A nanobody against a Clostridium DUF3870 protein

The target was a DUF3870 domain-containing protein from Clostridium, possibly a single domain of it.

Target sequence: MRKNKIFISAYSKLPQGISAAEIYVEAAMSLVVDRNTGTIYDMECTLATDIAKEYIKDIVVGRNINQIDDIIQDIKDNYLGTAQRAVIAVLTNCYKRYMLVHVNFDENK

Starting nanobody, numbered sequentially along the chain: QVQLVETGGGLVQPGGSLRLSCTASGFTFSDSFMTWYRQAPGKQRELVAVIDPGGDKTNYTDSVRGRFTISRDNTKNMVYLQMNSLKPEDTAVYYCNVPGQGSWGQGTQVTVSS

Predicted structure:
């Protein structure tokens, strides 16, 4: 079994624009991460085109999730699509879930 | 605009202690995870410690566990790193960070040397 690999998924809701009704766009991301090292083995996300999905995957896979802000900088610099903010938000949410799994469970007294 | 200002670095002998402080602004501090990273010369920046928004949960890299303590004060928008039993291997520039911003402050230099 894959004892060191964990599956993490997250999503975010972003306002799409101004209208008479609230409209939100959900972005989702799934990662396969090494529990102990933070190495990202695989990624899938809900982007509209396969080129966009593969481009983000190329930035993310092989990187360490604990270097999240370096990954985010690469996305900011190189992924100039309209979904940039959504991708950054959902990747950050995946990191937060990783931190909750990996975080020391002793309470701060 | 997110601003993170690290202070409290300095020169200390092995076995000594330092307390680093980070003043944060430009985001909702009480909703954010806060982290400390360090970068030694010629090495990549590495995670040192993390604390959740409420201050209840923490984690550390193995090389500092039991020696370093991360804490936060949500009323002052500050995060701290208490560094005890310092070793020469802890020599680095230390950065506080809020995950998801994609940028870094100036950091504060810690030098552990006899």
């Amino acid at each position: 079994m894959r004892k060191n690999k964990i599956f993490i998924s997250a999503y975010s809701k972003l306002p799409q624009g101004i209208s008479a009704a609230e409209i939100y766009v959900e972005a989702a991301m799934s990662l396969v991460v090494d529990r102990n090292t933070g190495t990202i083995y695989d990624m899938e996300c809900t982007l509209a085109t396969d080129i966009a999905k593969e481009y983000i995957k190329d930035i993310v896979v092989g990187r360490n999730i604990n270097q999240i802000d370096d990954i985010i900088q690469d996305i900011k610099d190189n992924y100039l699509g309209t979904a940039q903010r959504a991708v950054i938000a959902v990747l950050t949410n995946c990191y937060k879930r990783y931190m909750l799994v990996h975080v020391n469970f002793d309470e701060n007294k | 605009q997110v601003q993170l200002v690290e202070t409290g670095g300095g020169l200390v002998q092995p076995g000594g202690s330092l307390r680093l402080s980070c003043t944060a602004s430009g985001f909702t501090f009480s909703d954010s995870f806060m982290t400390w990273y360090r970068q030694a010369p010629g090495k990549q920046r590495e995670l040192v410690a993390v604390i959740d928004p409420g201050g209840d949960k923490t984690n550390y890299t193995d090389s500092v566990r039991g020696r370093f303590t991360i804490s936060r004060d949500n009323t002052k928008n500050m995060v701290y790193l208490q560094m005890n039993s310092l070793k020469p291997e802890d020599t680095a520039v230390y950065y506080c960070n809020v995950p998801g911003q994609g940028s870094w402050g100036q950091g504060t230099q810690v030098t552990v040397s006899s």

All structures and binding outcomes described here came from computational prediction, and none was measured.

Design 1. V50H in CDR2 was combined with G100R and G102L in CDR3. The binder's Val50 had rested against target Met99, while both glycines had hydrogen-bonded to target Asp69 through their backbones. Computed binding went far down from that of the starting nanobody, which remained the incumbent. No reliable binding arrangement emerged. Large side chains may have crowded the backbone's approach to Asp69, though the effects of the three swaps could not be separated.

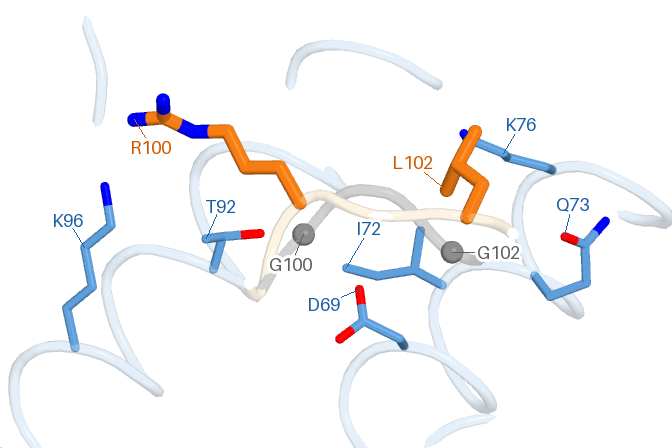
G100R and G102L are overlaid on the earlier pose near target Asp69, Ile72 and Lys76, with old side chains gray, new ones orange and target residues blue. Here and below, any dashes link polar atoms that lie close in one sampled model; some don't hold up in repeat predictions, and the text doesn't count them.

Design 2. The swaps were V50I, D56E and G102S. Besides the binder positions facing target Met99 and Asp69, these involved Asp56 in CDR2, which had only grazed target Asp106 and Asn108. The design scored far below the incumbent. Its position on the target was uncertain, leaving no contacts to explain why such modest chemical changes cost so much.

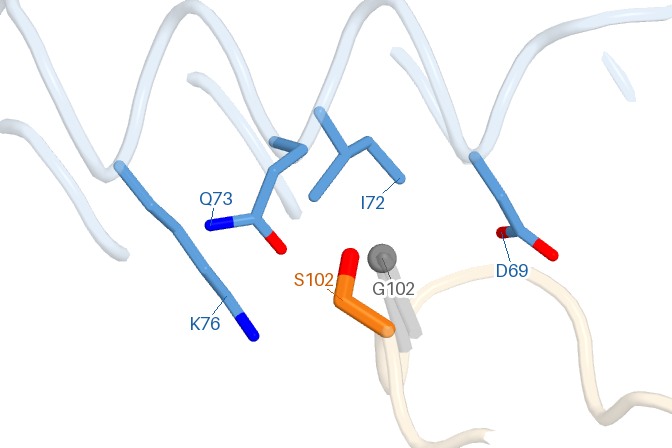
G102S is shown with target Asp69, Ile72, Gln73 and Lys76.

Design 3. F33K replaced a CDR1 phenylalanine that had lain against target Met99 and Leu100. This single swap was predicted to be very harmful. The nanobody no longer had a dependable placement, probably because a charged lysine was a poor partner for those hydrophobic side chains. Nearby target Lys96 may also have repelled it.

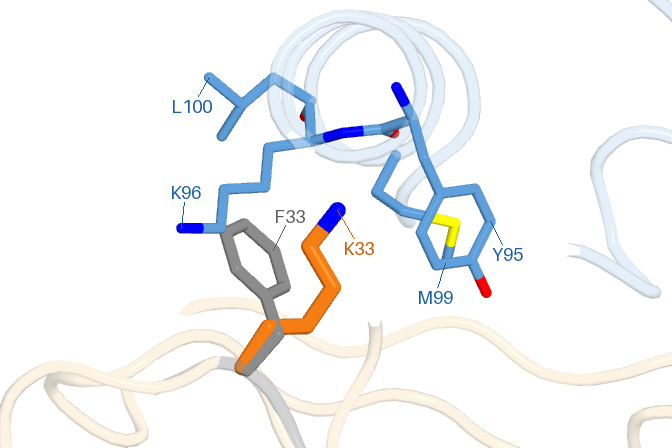
F33K is overlaid on the earlier pose beside target Tyr95, Lys96, Met99 and Leu100.

Design 4. T35R, K57N and P99D changed a residue in each CDR. The binder's Thr35 had brushed target Tyr95, Pro99 had sat against that same tyrosine, and Lys57 had leaned on target Val103. Computed binding went down. The complex was too uncertain to interpret, but placing two charged groups around an aromatic ring may have spoiled a largely nonpolar fit.

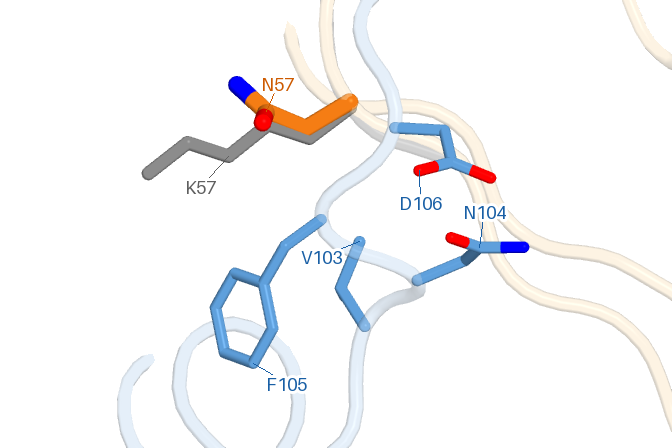
K57N is overlaid on the earlier pose near target Val103, Asn104, Phe105 and Asp106.

Design 5. Next came F33M, T35N and N59P. The binder's Phe33 had met target Met99 and Leu100, Thr35 had scarcely reached Tyr95, and Asn59 in CDR2 had contacted His102 and Val103. This design scored above the incumbent and replaced it, carrying all three swaps forward. Met33 now lay across target Tyr95, Lys96, Met99 and Leu100, and Asn35 made a hydrogen bond to Tyr95. Pro59 had no consistent partner, while the binder's framework Leu47 gained contact with target Met99. A flexible methionine may have followed the helix surface better than a rigid ring, and the asparagine's amide offered a polar partner for the tyrosine. No swap could be credited individually.

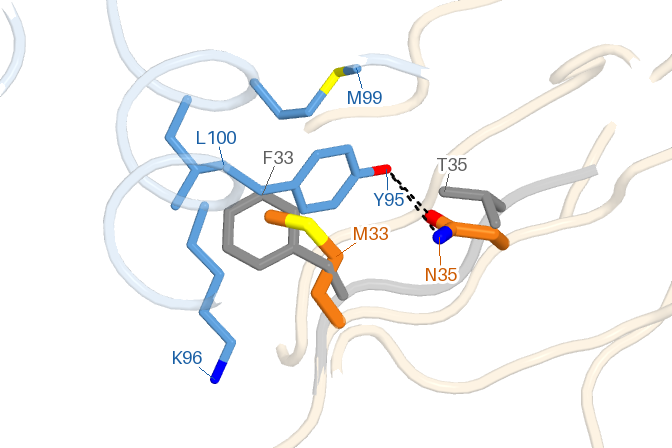
F33M and T35N are shown with target Tyr95, Lys96, Met99 and Leu100.

Design 6. N35G removed the binder side chain that had hydrogen-bonded to target Tyr95. Computed binding fell steeply relative to the new incumbent, and the prediction settled on no clear complex. Because the swap stood alone, it showed that position 35 mattered. Glycine probably gave up the hydrogen bond, left a gap and loosened the local backbone.

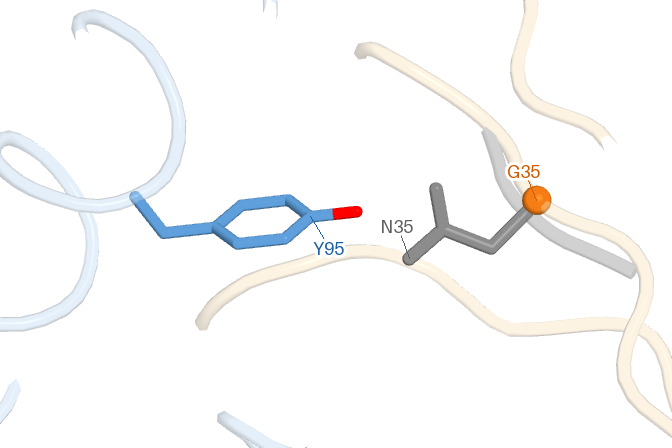
N35G is overlaid on the earlier pose next to target Tyr95.

Design 7. N35Y was tried with P59T and G102S. The binder's Asn35 had bonded to target Tyr95, Pro59 had lacked a lasting contact, and the Gly102 backbone had bonded to target Asp69. Together the swaps were predicted to be very harmful. No convincing arrangement was found. Tyrosine may have been too bulky for the asparagine's place, although G102S had also appeared in design 2 and could have contributed.

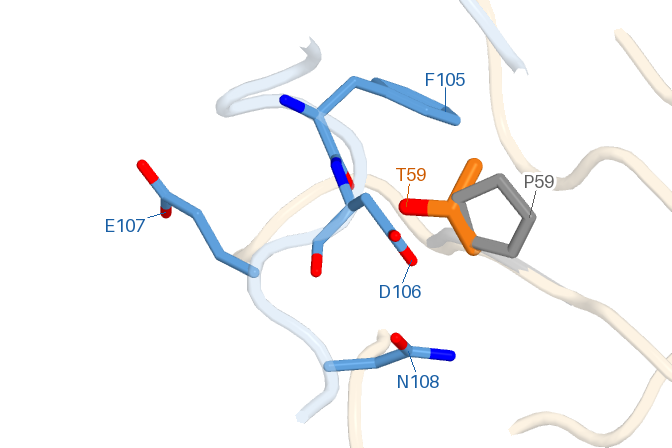
P59T is overlaid on the earlier pose near target Phe105, Asp106, Glu107 and Asn108.

Design 8. G100L added a branched side chain to the CDR3 glycine whose backbone had bonded to target Asp69. The result scored far below the incumbent, with no trustworthy placement. Glycine can fit tight spaces and adopt backbone angles that strain other residues, and position 100 probably needed one or both of these properties.

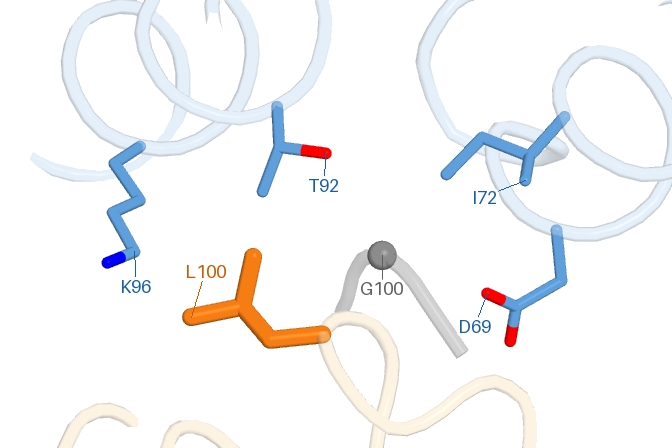
G100L is shown with target Asp69, Ile72, Thr92 and Lys96.

Design 9. V50L, K57R and T58I all fell in CDR2. In the incumbent, Val50 had only skimmed target Tyr95 and Met99, Lys57 had lightly touched Leu100, and Thr58 had no regular partner. Computed binding went down sharply. Leu50 did settle against target Met99, but Arg57 and Ile58 made no lasting contacts, and the binder's Leu47 lost its contact with target Asn66. The larger leucine may have shifted the neighboring framework, although these changes hardly explained so large a drop.

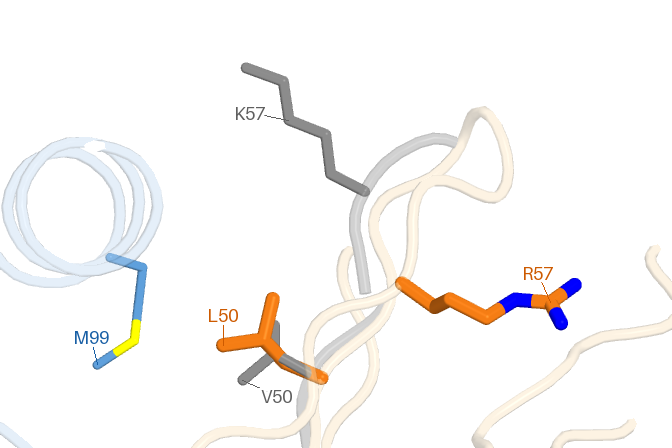
K57R and V50L are shown near target Met99, with the old binder overlaid on the new pose.

Design 10. This design combined D52S, K57R and P99S. The binder's Asp52 and Lys57, both in CDR2, had been at the fringe of target Leu100, and Pro99 had rested on Tyr95. It scored below the incumbent. Ser52 still only grazed Leu100, Ser99 kept the Tyr95 contact, and Arg57 bonded to the Leu100 backbone. The binder's Gln44 also gained a hydrogen bond to target Gln67. The added bonds therefore did not explain the outcome. One possibility was that CDR3 lost useful rigidity along with its proline.

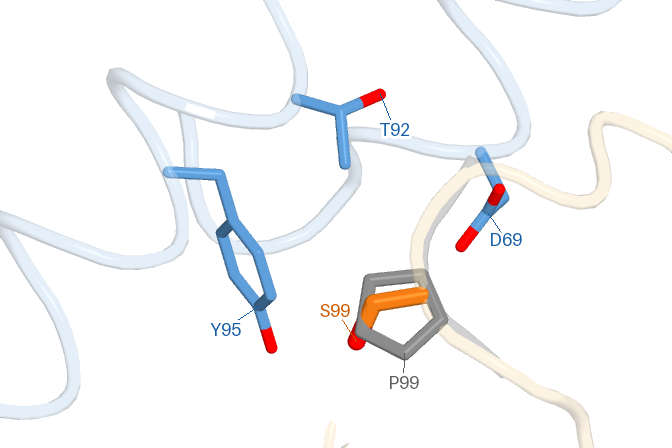
P99S is shown with target Asp69, Thr92 and Tyr95.

Design 11. D56N neutralized a CDR2 aspartate that had no consistent contact with the target in the incumbent. The swap was predicted to be harmless but offered no gain, so it was not kept. Asn56 likewise found no partner, suggesting that the charge at this position mattered little.

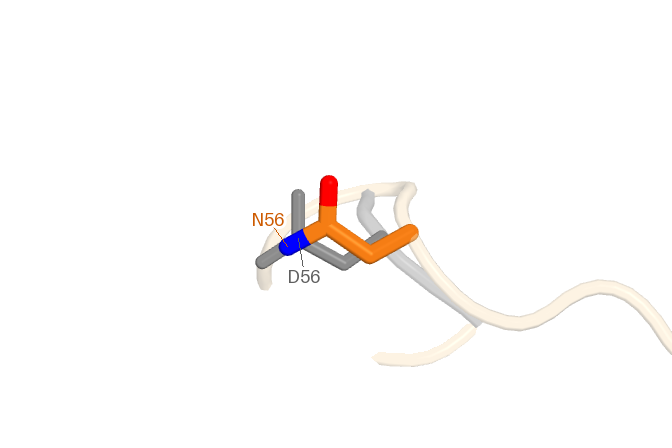
D56N is shown with no target residue close enough to be drawn.

Design 12. The swaps were N35I, P99V and G102K. The binder's Asn35 and Pro99 had both engaged target Tyr95, and Gly102 had bonded to Asp69 through its backbone. Computed binding dropped far below the incumbent's, and the complex was poorly defined. Isoleucine could not supply the side-chain hydrogen bond, valine lacked proline's constraint, and lysine brought bulk and positive charge near target Lys76. Any of these could have been responsible.

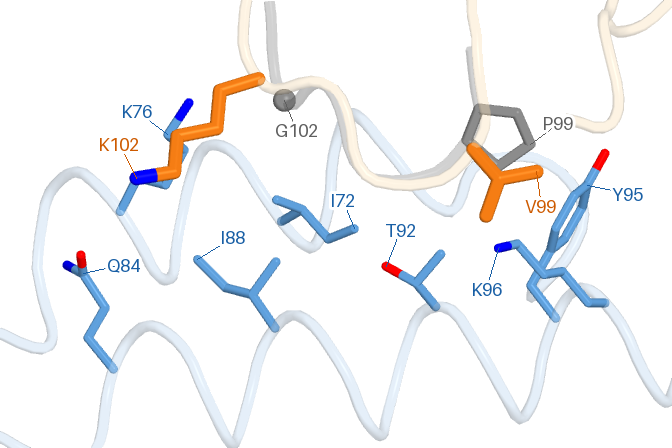
P99V and G102K are overlaid on the earlier pose near target Ile72, Lys76, Thr92 and Tyr95.

Design 13. G102A added a methyl group to a CDR3 residue whose backbone had bonded to target Asp69. Computed binding went up, and this design became the incumbent. Ala102 kept the backbone bond and also touched target Gln73, while the binder's framework Arg65 gained a salt bridge to target Asp106. In exchange, the binder lost the salt bridge from Arg45 to target Asp70, and the contacts from the Gln101 backbone and Trp104 to target Asp69. The methyl probably filled a small space and steadied the loop, with the more distant changes suggesting a slight repositioning of the nanobody.

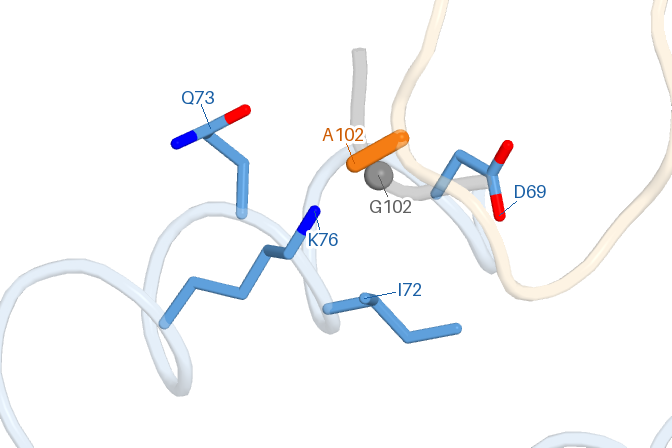
G102A is shown with target Asp69, Ile72, Gln73 and Lys76.

Design 14. A102H replaced the binder's alanine, which had bonded to target Asp69 and nestled against Gln73. The swap was predicted to be severely harmful, and no credible placement remained. A space that accepted a methyl was probably too small for an imidazole ring. Crowding would also fit the designs with leucine or lysine here, but was less persuasive for serine, which was never tried alone.

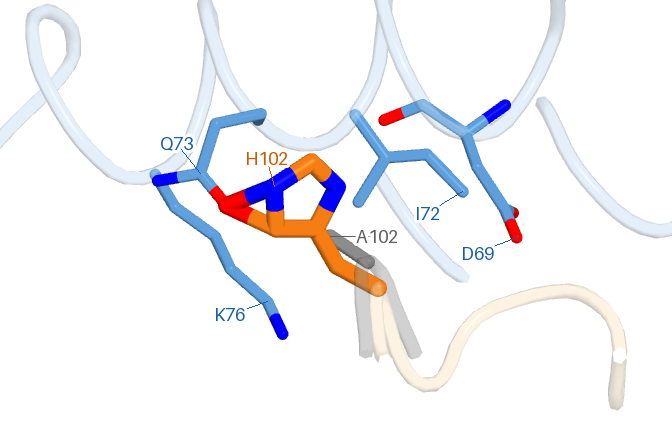
A102H is shown with target Asp69, Ile72, Gln73 and Lys76.

Design 15. N97R, V98K and P99I rewrote consecutive CDR3 residues. The binder's Asn97 had hydrogen-bonded to target Asp69, Val98 had just reached that aspartate, and Pro99 had lain against Tyr95. The design scored far below the incumbent and could not be placed with confidence. Positive charges might seem suited to an aspartate, but these long side chains, together with the loss of proline, may have disrupted the loop shape that engaged it.

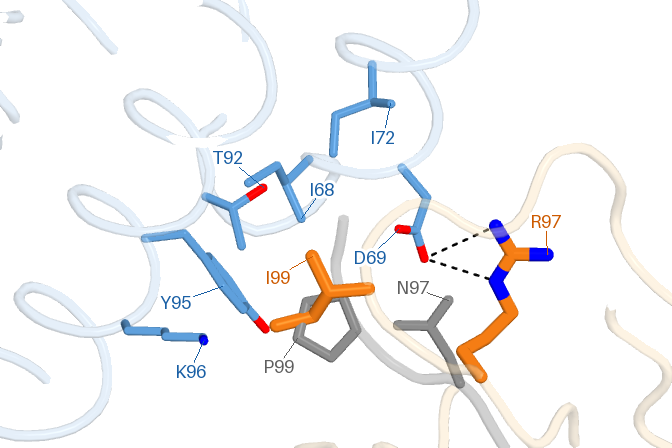
P99I and N97R are shown with target Ile68, Asp69, Ile72, Thr92 and Tyr95.

Design 16. T58P in CDR2 accompanied G100D and S103K in CDR3. The binder's Thr58 had brushed target Val103, the Gly100 backbone had bonded to Asp69, and Ser103 had made marginal contact with Asp69. Computed binding went far down, leaving no well-defined complex. As in design 8, giving position 100 a side chain may have disturbed the loop, and this one also put a negative charge beside Asp69. The other swaps may have added to the loss.

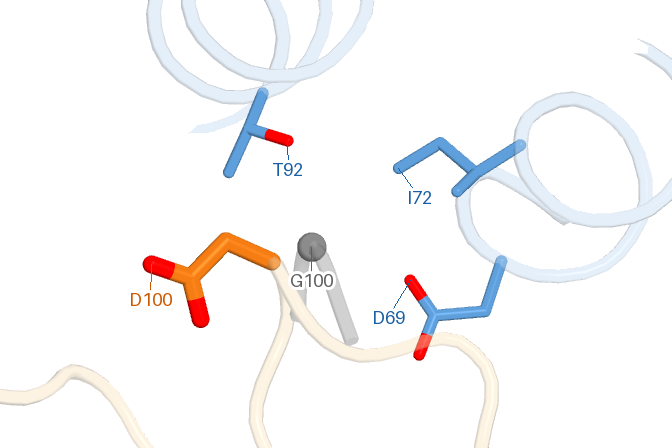
G100D is overlaid on the earlier pose near target Asp69, Ile72 and Thr92.

The best overall was design 13, carrying F33M, T35N, N59P and G102A. It scored far above the starting nanobody, although confidence in its predicted interface was only moderate.

Final sequence: QVQLVETGGGLVQPGGSLRLSCTASGFTFSDSMMNWYRQAPGKQRELVAVIDPGGDKTPYTDSVRGRFTISRDNTKNMVYLQMNSLKPEDTAVYYCNVPGQASWGQGTQVTVSS

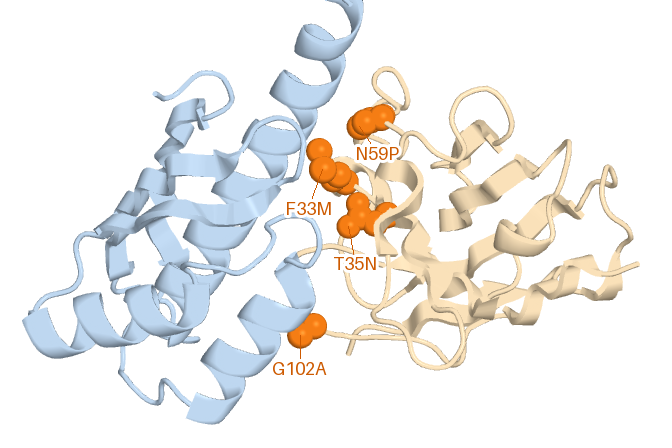
The final complex is shown with the target pale blue, the binder pale orange and the side chains that differ from the start as orange spheres.

The predictions favored a binder that served two main regions of this target. Around target Tyr95, Lys96 and Met99, they favored a hydrophobic methionine at binder position 33 and a compact hydrogen-bonding asparagine at 35, supported by nonpolar Leu47, Val50 and Pro99. Around target Asp69, Gln73 and Lys76, they favored a CDR3 that bonded through Asn97 and the backbone of residues 100 to 102, with glycine at 100 and alanine at 102.

At the edges of the final model, the binder's Tyr37 and Arg45 bonded to target Asn66 and Gln67, Lys57 and Pro59 rested on Leu100 and Val103, and Arg65 paired with Asp106. None of these contacts was tested in isolation, while binder position 56 tolerated losing its charge. The clearest things to avoid, each predicted to be very harmful alone, were lysine's charge at 33, removal of the side chain at 35, and bulk at 100 or 102.